# A nanobody against a fimbrial protein from Serratia symbiotica

The binder covered a patch of strands and adjoining loops on its target, a fimbrial protein from Serratia symbiotica. Prolines and tyrosines there offered rings to pack against, with polar and charged residues around them. All structures and binding effects described here were computed, not measured.

Target sequence: MASQQEVKLGHITQNELKDQGSSKPRPFGIQLENCDITAVGKVVSITFDGSTAGSGTTANLLGIPGVRGAGIAITDANGNRIALGQKTSLLKLVQGDNRLYFSAYLQGLASAAVVPGEFSSIADFVIDYQ

Starting nanobody: EVQLVESGGGLVQAGGSLRLSCAASGRTFIILAMGWFRQAPGKERTFVARIYISNGRTYYADSVKGRFTISRDNAKNTVYLQMNSLKPEDTAIYYCAAADFESDDDDYDYWGQGTQVTVSS

This is the structural model for those sequences.
Amino acid sequence: MASQQEVKLGHITQNELKDQGSSKPRPFGIQLENCDITAVGKVVSITFDGSTAGSGTTANLLGIPGVRGAGIAITDANGNRIALGQKTSLLKLVQGDNRLYFSAYLQGLASAAVVPGEFSSIADFVIDYQ
Amino acid sequence: EVQLVESGGGLVQAGGSLRLSCAASGRTFIILAMGWFRQAPGKERTFVARIYISNGRTYYADSVKGRFTISRDNAKNTVYLQMNSLKPEDTAIYYCAAADFESDDDDYDYWGQGTQVTVSS
């Protein structure tokens, strides 16, 4: 079974999301312990999966149940958006422990107004060793 | 380790402009945000501007809003501070700083050596 992580996005105001604005990013990591790069290879890619939201330039965000005016964006450490279902670029591993770095933030969408309220969402991730 | 190197400081007359640069090297993939701080003689170091790497969201101190713009070039791991309408009160050593993924608030782990900006009246 895959390890579970909780990423808290904090309090986000409607003003931050208006006109397709976005919230303060919150960092998270995926820890890979005791990697033997002679056995699993020297590179890895990650795919995030879940229900999708958004369109156009903000397509393939992680959808939020009951929310139509916002989705969750995920980026790699360089600020490149990671669309749900899309493999990341290849990430280099070192022998032993590795940590892969990402960020998540709310992205306002043009399709609907953001309604105040509590929210949560779930995404799975798959690690592809090469 | 992350290393930060500032450049672009100098002497300028009031009303003028300068552009500061800060190049990051080393383990740049751990950087969450980069920013600028300044320290005038005899004063404490104060926040000027911050930009987040993942989505480009920016924050500014009230004293520089509308005059300074922080921007980034992620491909070069470089941030810039465009300083317009400079005043003698902007005279300071300007420091580039970076917060890593383990930093929550205004806790910056990496600092440059600083670059002097002097604004003459």

Residues are numbered sequentially along each chain, not by an antibody scheme. Each mutant was made from the parent sequence, meaning the best design up to that point.

## The binding loops and the target's strands

The first mutation was E to Y at position 102 in CDR3, where glutamate formed a salt bridge with target R99. When it was introduced, the predicted complex was weaker, and the mutant was dropped. No reliable pose emerged, so either the lost charge or the added bulk could have been responsible.

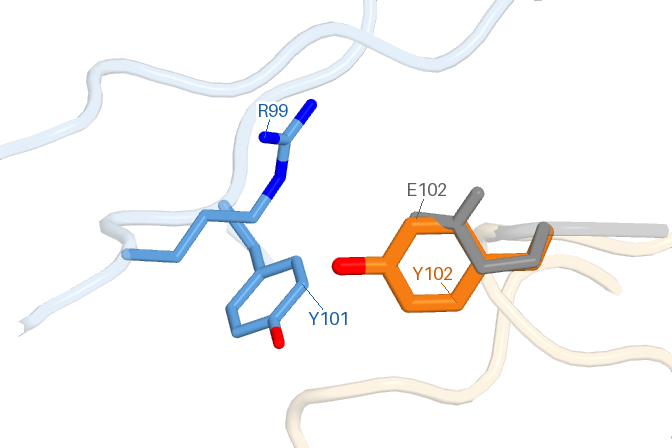
E to Y at position 102 near target R99 and Y101, with the old side chain gray, the new one orange and target residues blue. Each close-up shows one of several predicted models, with close polar atoms joined by dashes; the description keeps to bonds found in a majority of the models.

Next came L to F at position 32 in CDR1, with A to I at position 99 in CDR3. The leucine lay against target P27, while the alanine had no stable contact. The pair was a predicted improvement for binding and entered the parent sequence. Binder F32 spanned target P25, R26 and P27, while I99 stayed off the target. The broader ring plausibly covered the prolines better, though neither mutation was tested alone.

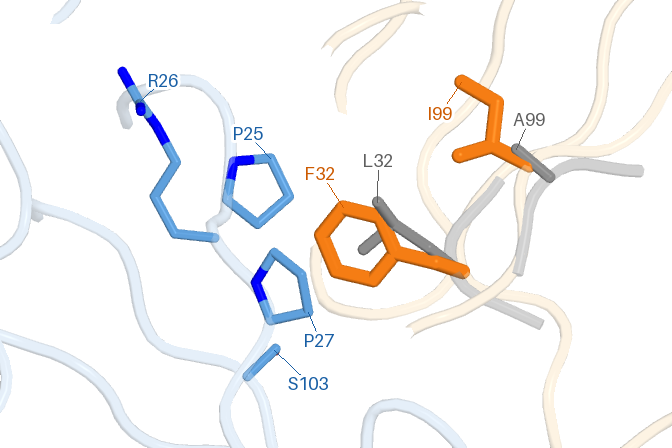
L to F at position 32 and A to I at position 99, with target P25, R26, P27 and S103.

R to S at position 57 in CDR2 was paired with E to D at position 102. The arginine had touched target E16, S22 and S23, and the glutamate target R99 and Y101. Predicted binding stayed about level, and the parent was kept. Serine only grazed the target, while aspartate preserved glutamate's contacts, suggesting that a shorter acid could serve.

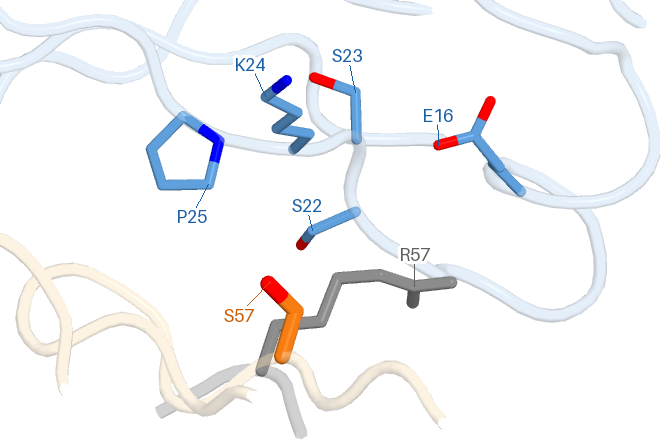
R to S at position 57, with target E16 and S22 through P25.

## CDR2 and the surface around target P25

In CDR2, S to H at position 54 replaced a serine that rested on target T75 and hydrogen-bonded to target S103. With histidine introduced, the modelled complex was much weaker, and the mutant was discarded. The ring reached target P25, A77, G79 and S103, but binder I53 lost target N78. The extra bulk may have displaced its neighbor.

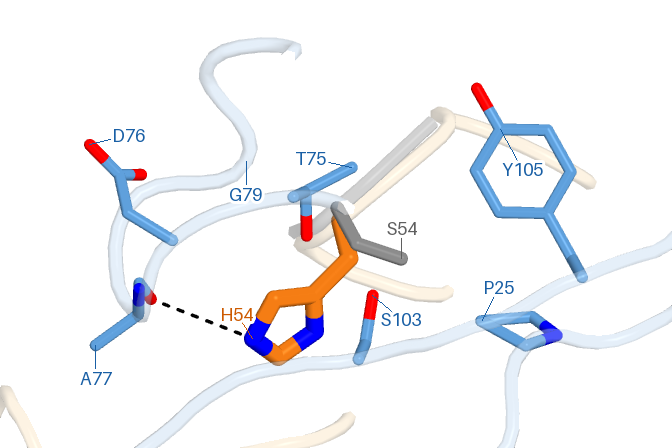
S to H at position 54, with target P25, T75, A77, G79 and S103.

N to Y at position 55 removed an asparagine that hydrogen-bonded to target S22 and the S23 backbone and lay against target P25 and Y105. This was a large setback for predicted binding and was not retained. The mutant could not be placed with confidence. Tyrosine probably could not reproduce the compact amide's hydrogen bonds.

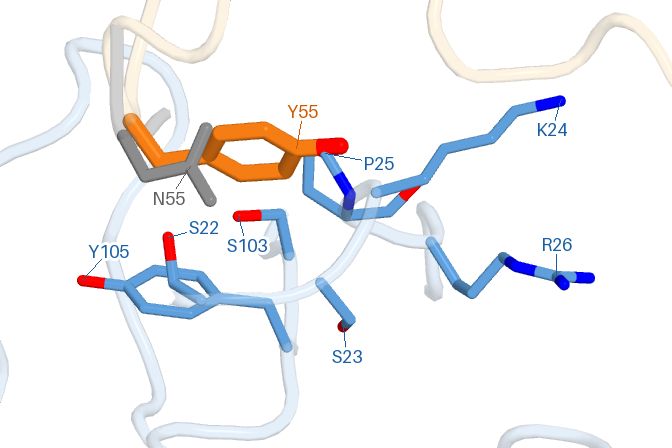
N to Y at position 55, laid onto the earlier design's pose, with target S22, S23, P25 and Y105.

F to L at position 32 came with S to F at position 54. The old phenylalanine covered target P25 through P27, and the serine met target T75 and S103. Computed binding dropped sharply, leaving the parent unchanged. Without a dependable pose, reduced packing at 32 could not be separated from possible crowding at 54.

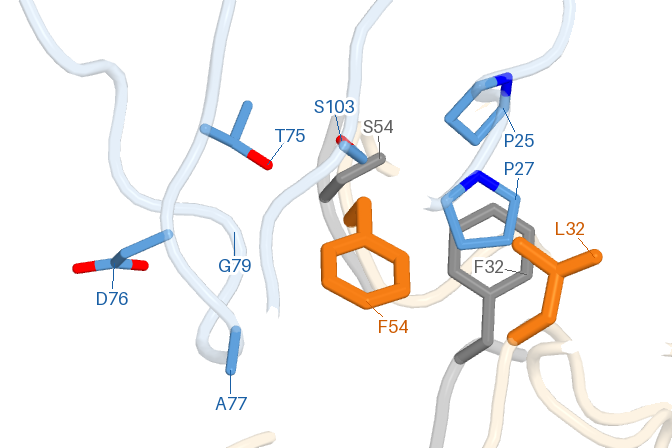
S to F at position 54 and F to L at position 32, with target P25, P27, T75 and S103.

S to A at position 54 took the hydroxyl from the same serine, beside target T75 and S103. When it was introduced, the predicted complex was tighter, and this mutant became the parent sequence. Alanine settled against target P25 and Y105, and binder D105 gained a salt bridge to target R26. A small nonpolar group apparently suited this spot better than a hydroxyl, which must shed water to be buried.

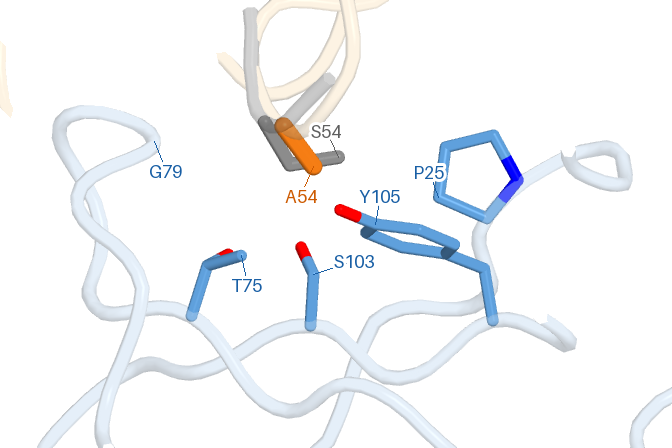
S to A at position 54, with target P25, T75, S103 and Y105.

## The loop around target S22 and the CDR3 contacts

R to Y at position 57 accompanied F to Y at position 101. The arginine had a salt bridge to target E16 and touched target S22 and S23, while the phenylalanine lay on target P27, A77 and Y101. Together they were roughly neutral for predicted binding and were not adopted. Binder Y57 hydrogen-bonded to target E16, and binder Y101 to target S103. These gains may have been offset by lost salt bridges to target E16 and R26.

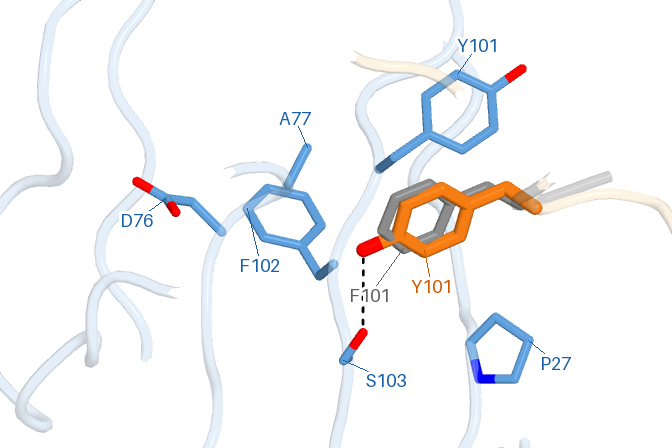
F to Y at binder position 101, with target P27, A77, Y101, F102 and S103.

R to K at position 57 was combined with D to T at position 100. The arginine engaged target E16, S22 and S23, whereas the aspartate had no lasting contact. Predicted binding rose, and both mutations joined the parent sequence. Lysine kept only the hydrogen bond to the target S22 backbone, and threonine remained off the target. Binder Y59 gained a hydrogen bond to target E16, while binder E102 lost its salt bridge to target R99. These contacts did not clearly explain the gain.

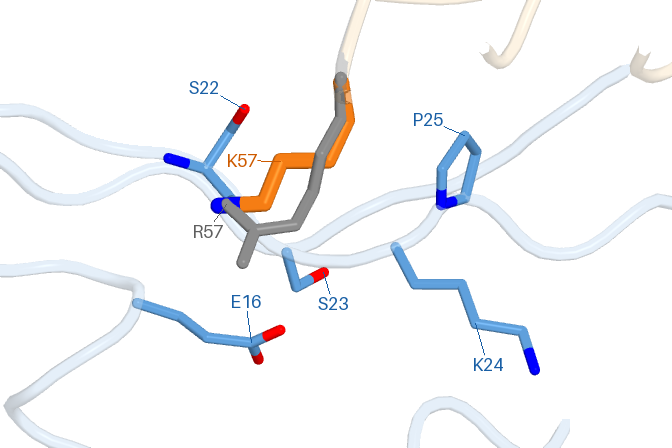
R to K at position 57, with target E16, S22, S23 and K24.

## CDR2 and its neighboring loops

I to N at position 31 came with A to F at position 54. The isoleucine had no steady partner, and the alanine sat on target P25. With both introduced, the modelled complex was far weaker, and the parent stood. No trustworthy pose was found. Crowding at 54 seemed likely, although an effect of the new asparagine could not be excluded.

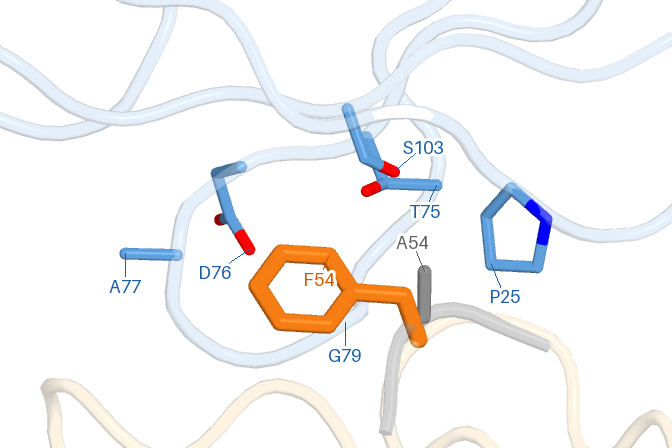
A to F at position 54, with target P25, T75, A77 and S103.

Y to F at position 52 and A to R at position 54 altered a tyrosine lying on target K24 and P25 and an alanine touching that same proline. The pair was a major setback for computed binding and was dropped. Its pose was uncertain. Arginine may have been too long, and the cost of removing the tyrosine hydroxyl remained unknown.

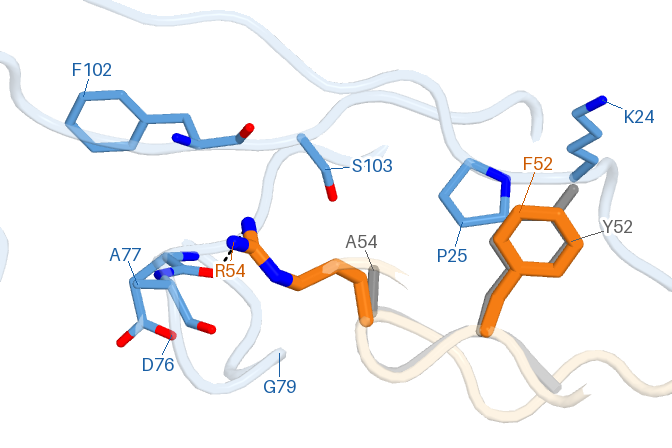
A to R at position 54 and Y to F at position 52, with target K24, P25, A77 and S103.

N to Y at position 55 was then paired with D to W at position 106. The asparagine had hydrogen-bonded to target S22 and S23, and the aspartate had formed a salt bridge with target K24. Predicted binding fell steeply, so neither mutation was kept. The binder shifted, with its Y55 bonding to target T75 and S103 and its W106 lying against target K24 and R26. These contacts apparently could not replace the original polar anchors.

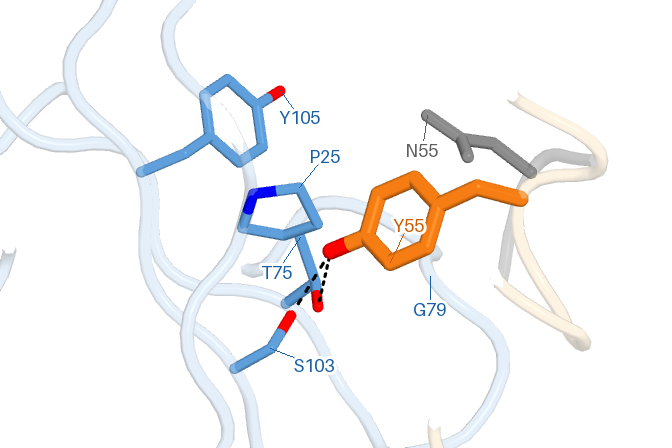
N to Y at position 55, with the old binder laid onto the new pose beside target P25, T75, G79 and S103.

## The loop around target N78 and the adjoining strands

I to L at position 30 came with I to V at position 53, where the isoleucines had respectively brushed target Y101 and rested on target N78. When these were introduced, the predicted complex was essentially no different in strength, and the parent remained. Leucine packed against target Y101 and valine still met target N78, suggesting tolerance of similar aliphatic side chains.

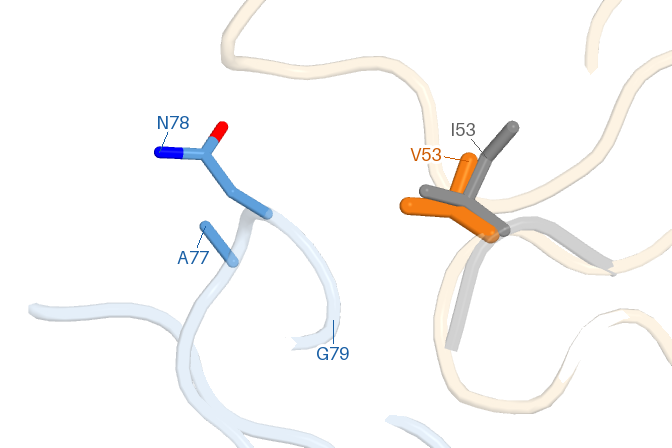
I to V at position 53, with target A77, N78 and G79.

A to H at position 54 replaced the methyl group on target P25 with a ring. It was a setback for predicted binding and was not carried forward. Histidine reached target P25, G79 and S103 and hydrogen-bonded to the target A77 backbone, but binder I53 again lost target N78. The added contacts seemingly came at the expense of the loop's fit.

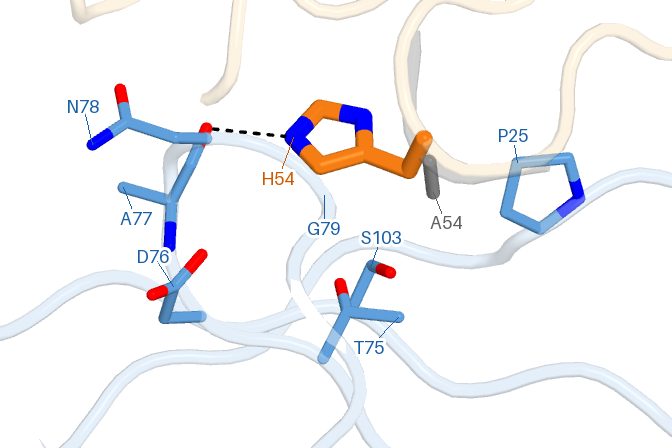
A to H at position 54, with target P25, A77, N78, G79 and S103.

F to V at position 29 shrank a CDR1 residue that only skimmed target A77. Computed binding held about level, and the parent was retained. Valine lightly touched target A77 and N78, so this position probably contributed little at that stage.

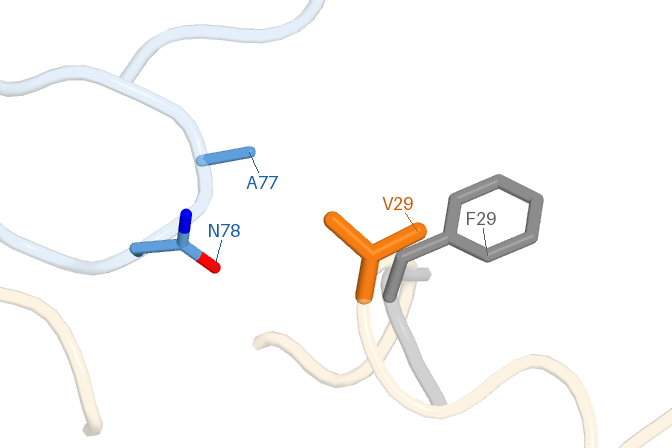
F to V at position 29, with target A77 and N78.

A to G at position 54 was combined with F to Y at position 101. The alanine touched target P25, and the phenylalanine target P27, A77, Y101 and F102. With both introduced, the predicted complex was weaker, and the mutant was set aside. Glycine made only glancing contacts, while tyrosine left target A77 and hydrogen-bonded to the target F102 backbone. Losing the methyl may have loosened packing, but the tyrosine could also have contributed.

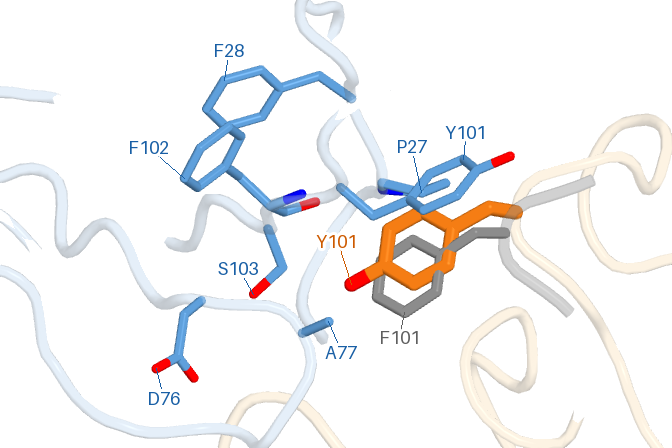
F to Y at binder position 101, with target P27, A77, Y101 and F102.

A to L at position 54 enlarged the nonpolar side chain resting on target P25. This was a severe setback for modelled binding, and alanine stayed. Leucine met target N78 and G79 instead, while binder I53 lost target N78 and binder N55 lost its bond to target S22. Nonpolar character apparently helped only if the side chain was small.

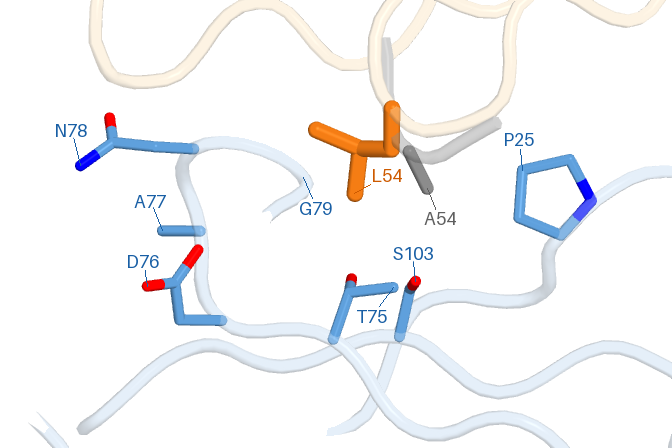
A to L at position 54, with target P25, N78 and G79.

A to R at position 54 came with Y to V at position 59. The alanine met target P25, while the tyrosine hydrogen-bonded to target E16 and lay against target K24. Predicted binding dropped greatly, and the parent was kept. Arginine reached target P25, A77 and S103, valine had no stable contact, and binder I53 lost target N78. Both crowding and the missing tyrosine contacts may have mattered.

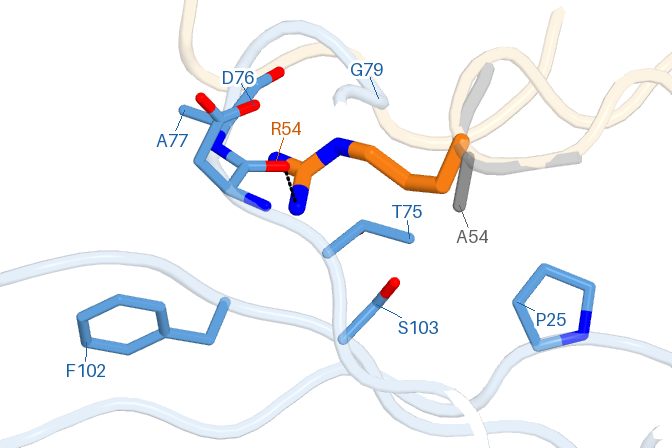
A to R at position 54, with target P25, A77 and S103.

## The whole interface

The best design carried L to F at position 32, S to A at 54, R to K at 57, A to I at 99 and D to T at 100. It was predicted to bind far better than the starting nanobody, with a confidently modelled interface.

Final sequence: EVQLVESGGGLVQAGGSLRLSCAASGRTFIIFAMGWFRQAPGKERTFVARIYIANGKTYYADSVKGRFTISRDNAKNTVYLQMNSLKPEDTAIYYCAAITFESDDDDYDYWGQGTQVTVSS

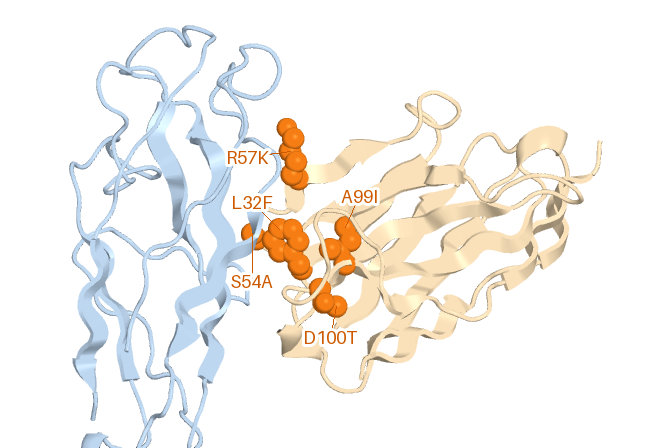
The final complex, with the target pale blue, the binder pale orange and side chains that differ from the start as orange spheres.

The predictions favored aromatic cover for target P25 and P27, supplied by binder F32, Y52 and F101, and an aliphatic residue at binder position 53 against target N78. Around that core they favored polar partners: binder N55 and K57 at the target S22 loop, binder Y59 at target E16, and acids at binder positions 102, 105 and 106 facing target Y101, R26 and K24 respectively. Several of these preferences rested only on modelled contacts or paired mutations.

The clearest preference was for alanine at binder position 54, small enough to fit against target P25 without displacing its neighbors. The predictions disfavored every bulky residue tried there, as well as tyrosine at 55 or 102, and gave little reason to pursue new contacts that disturbed the seating of CDR2.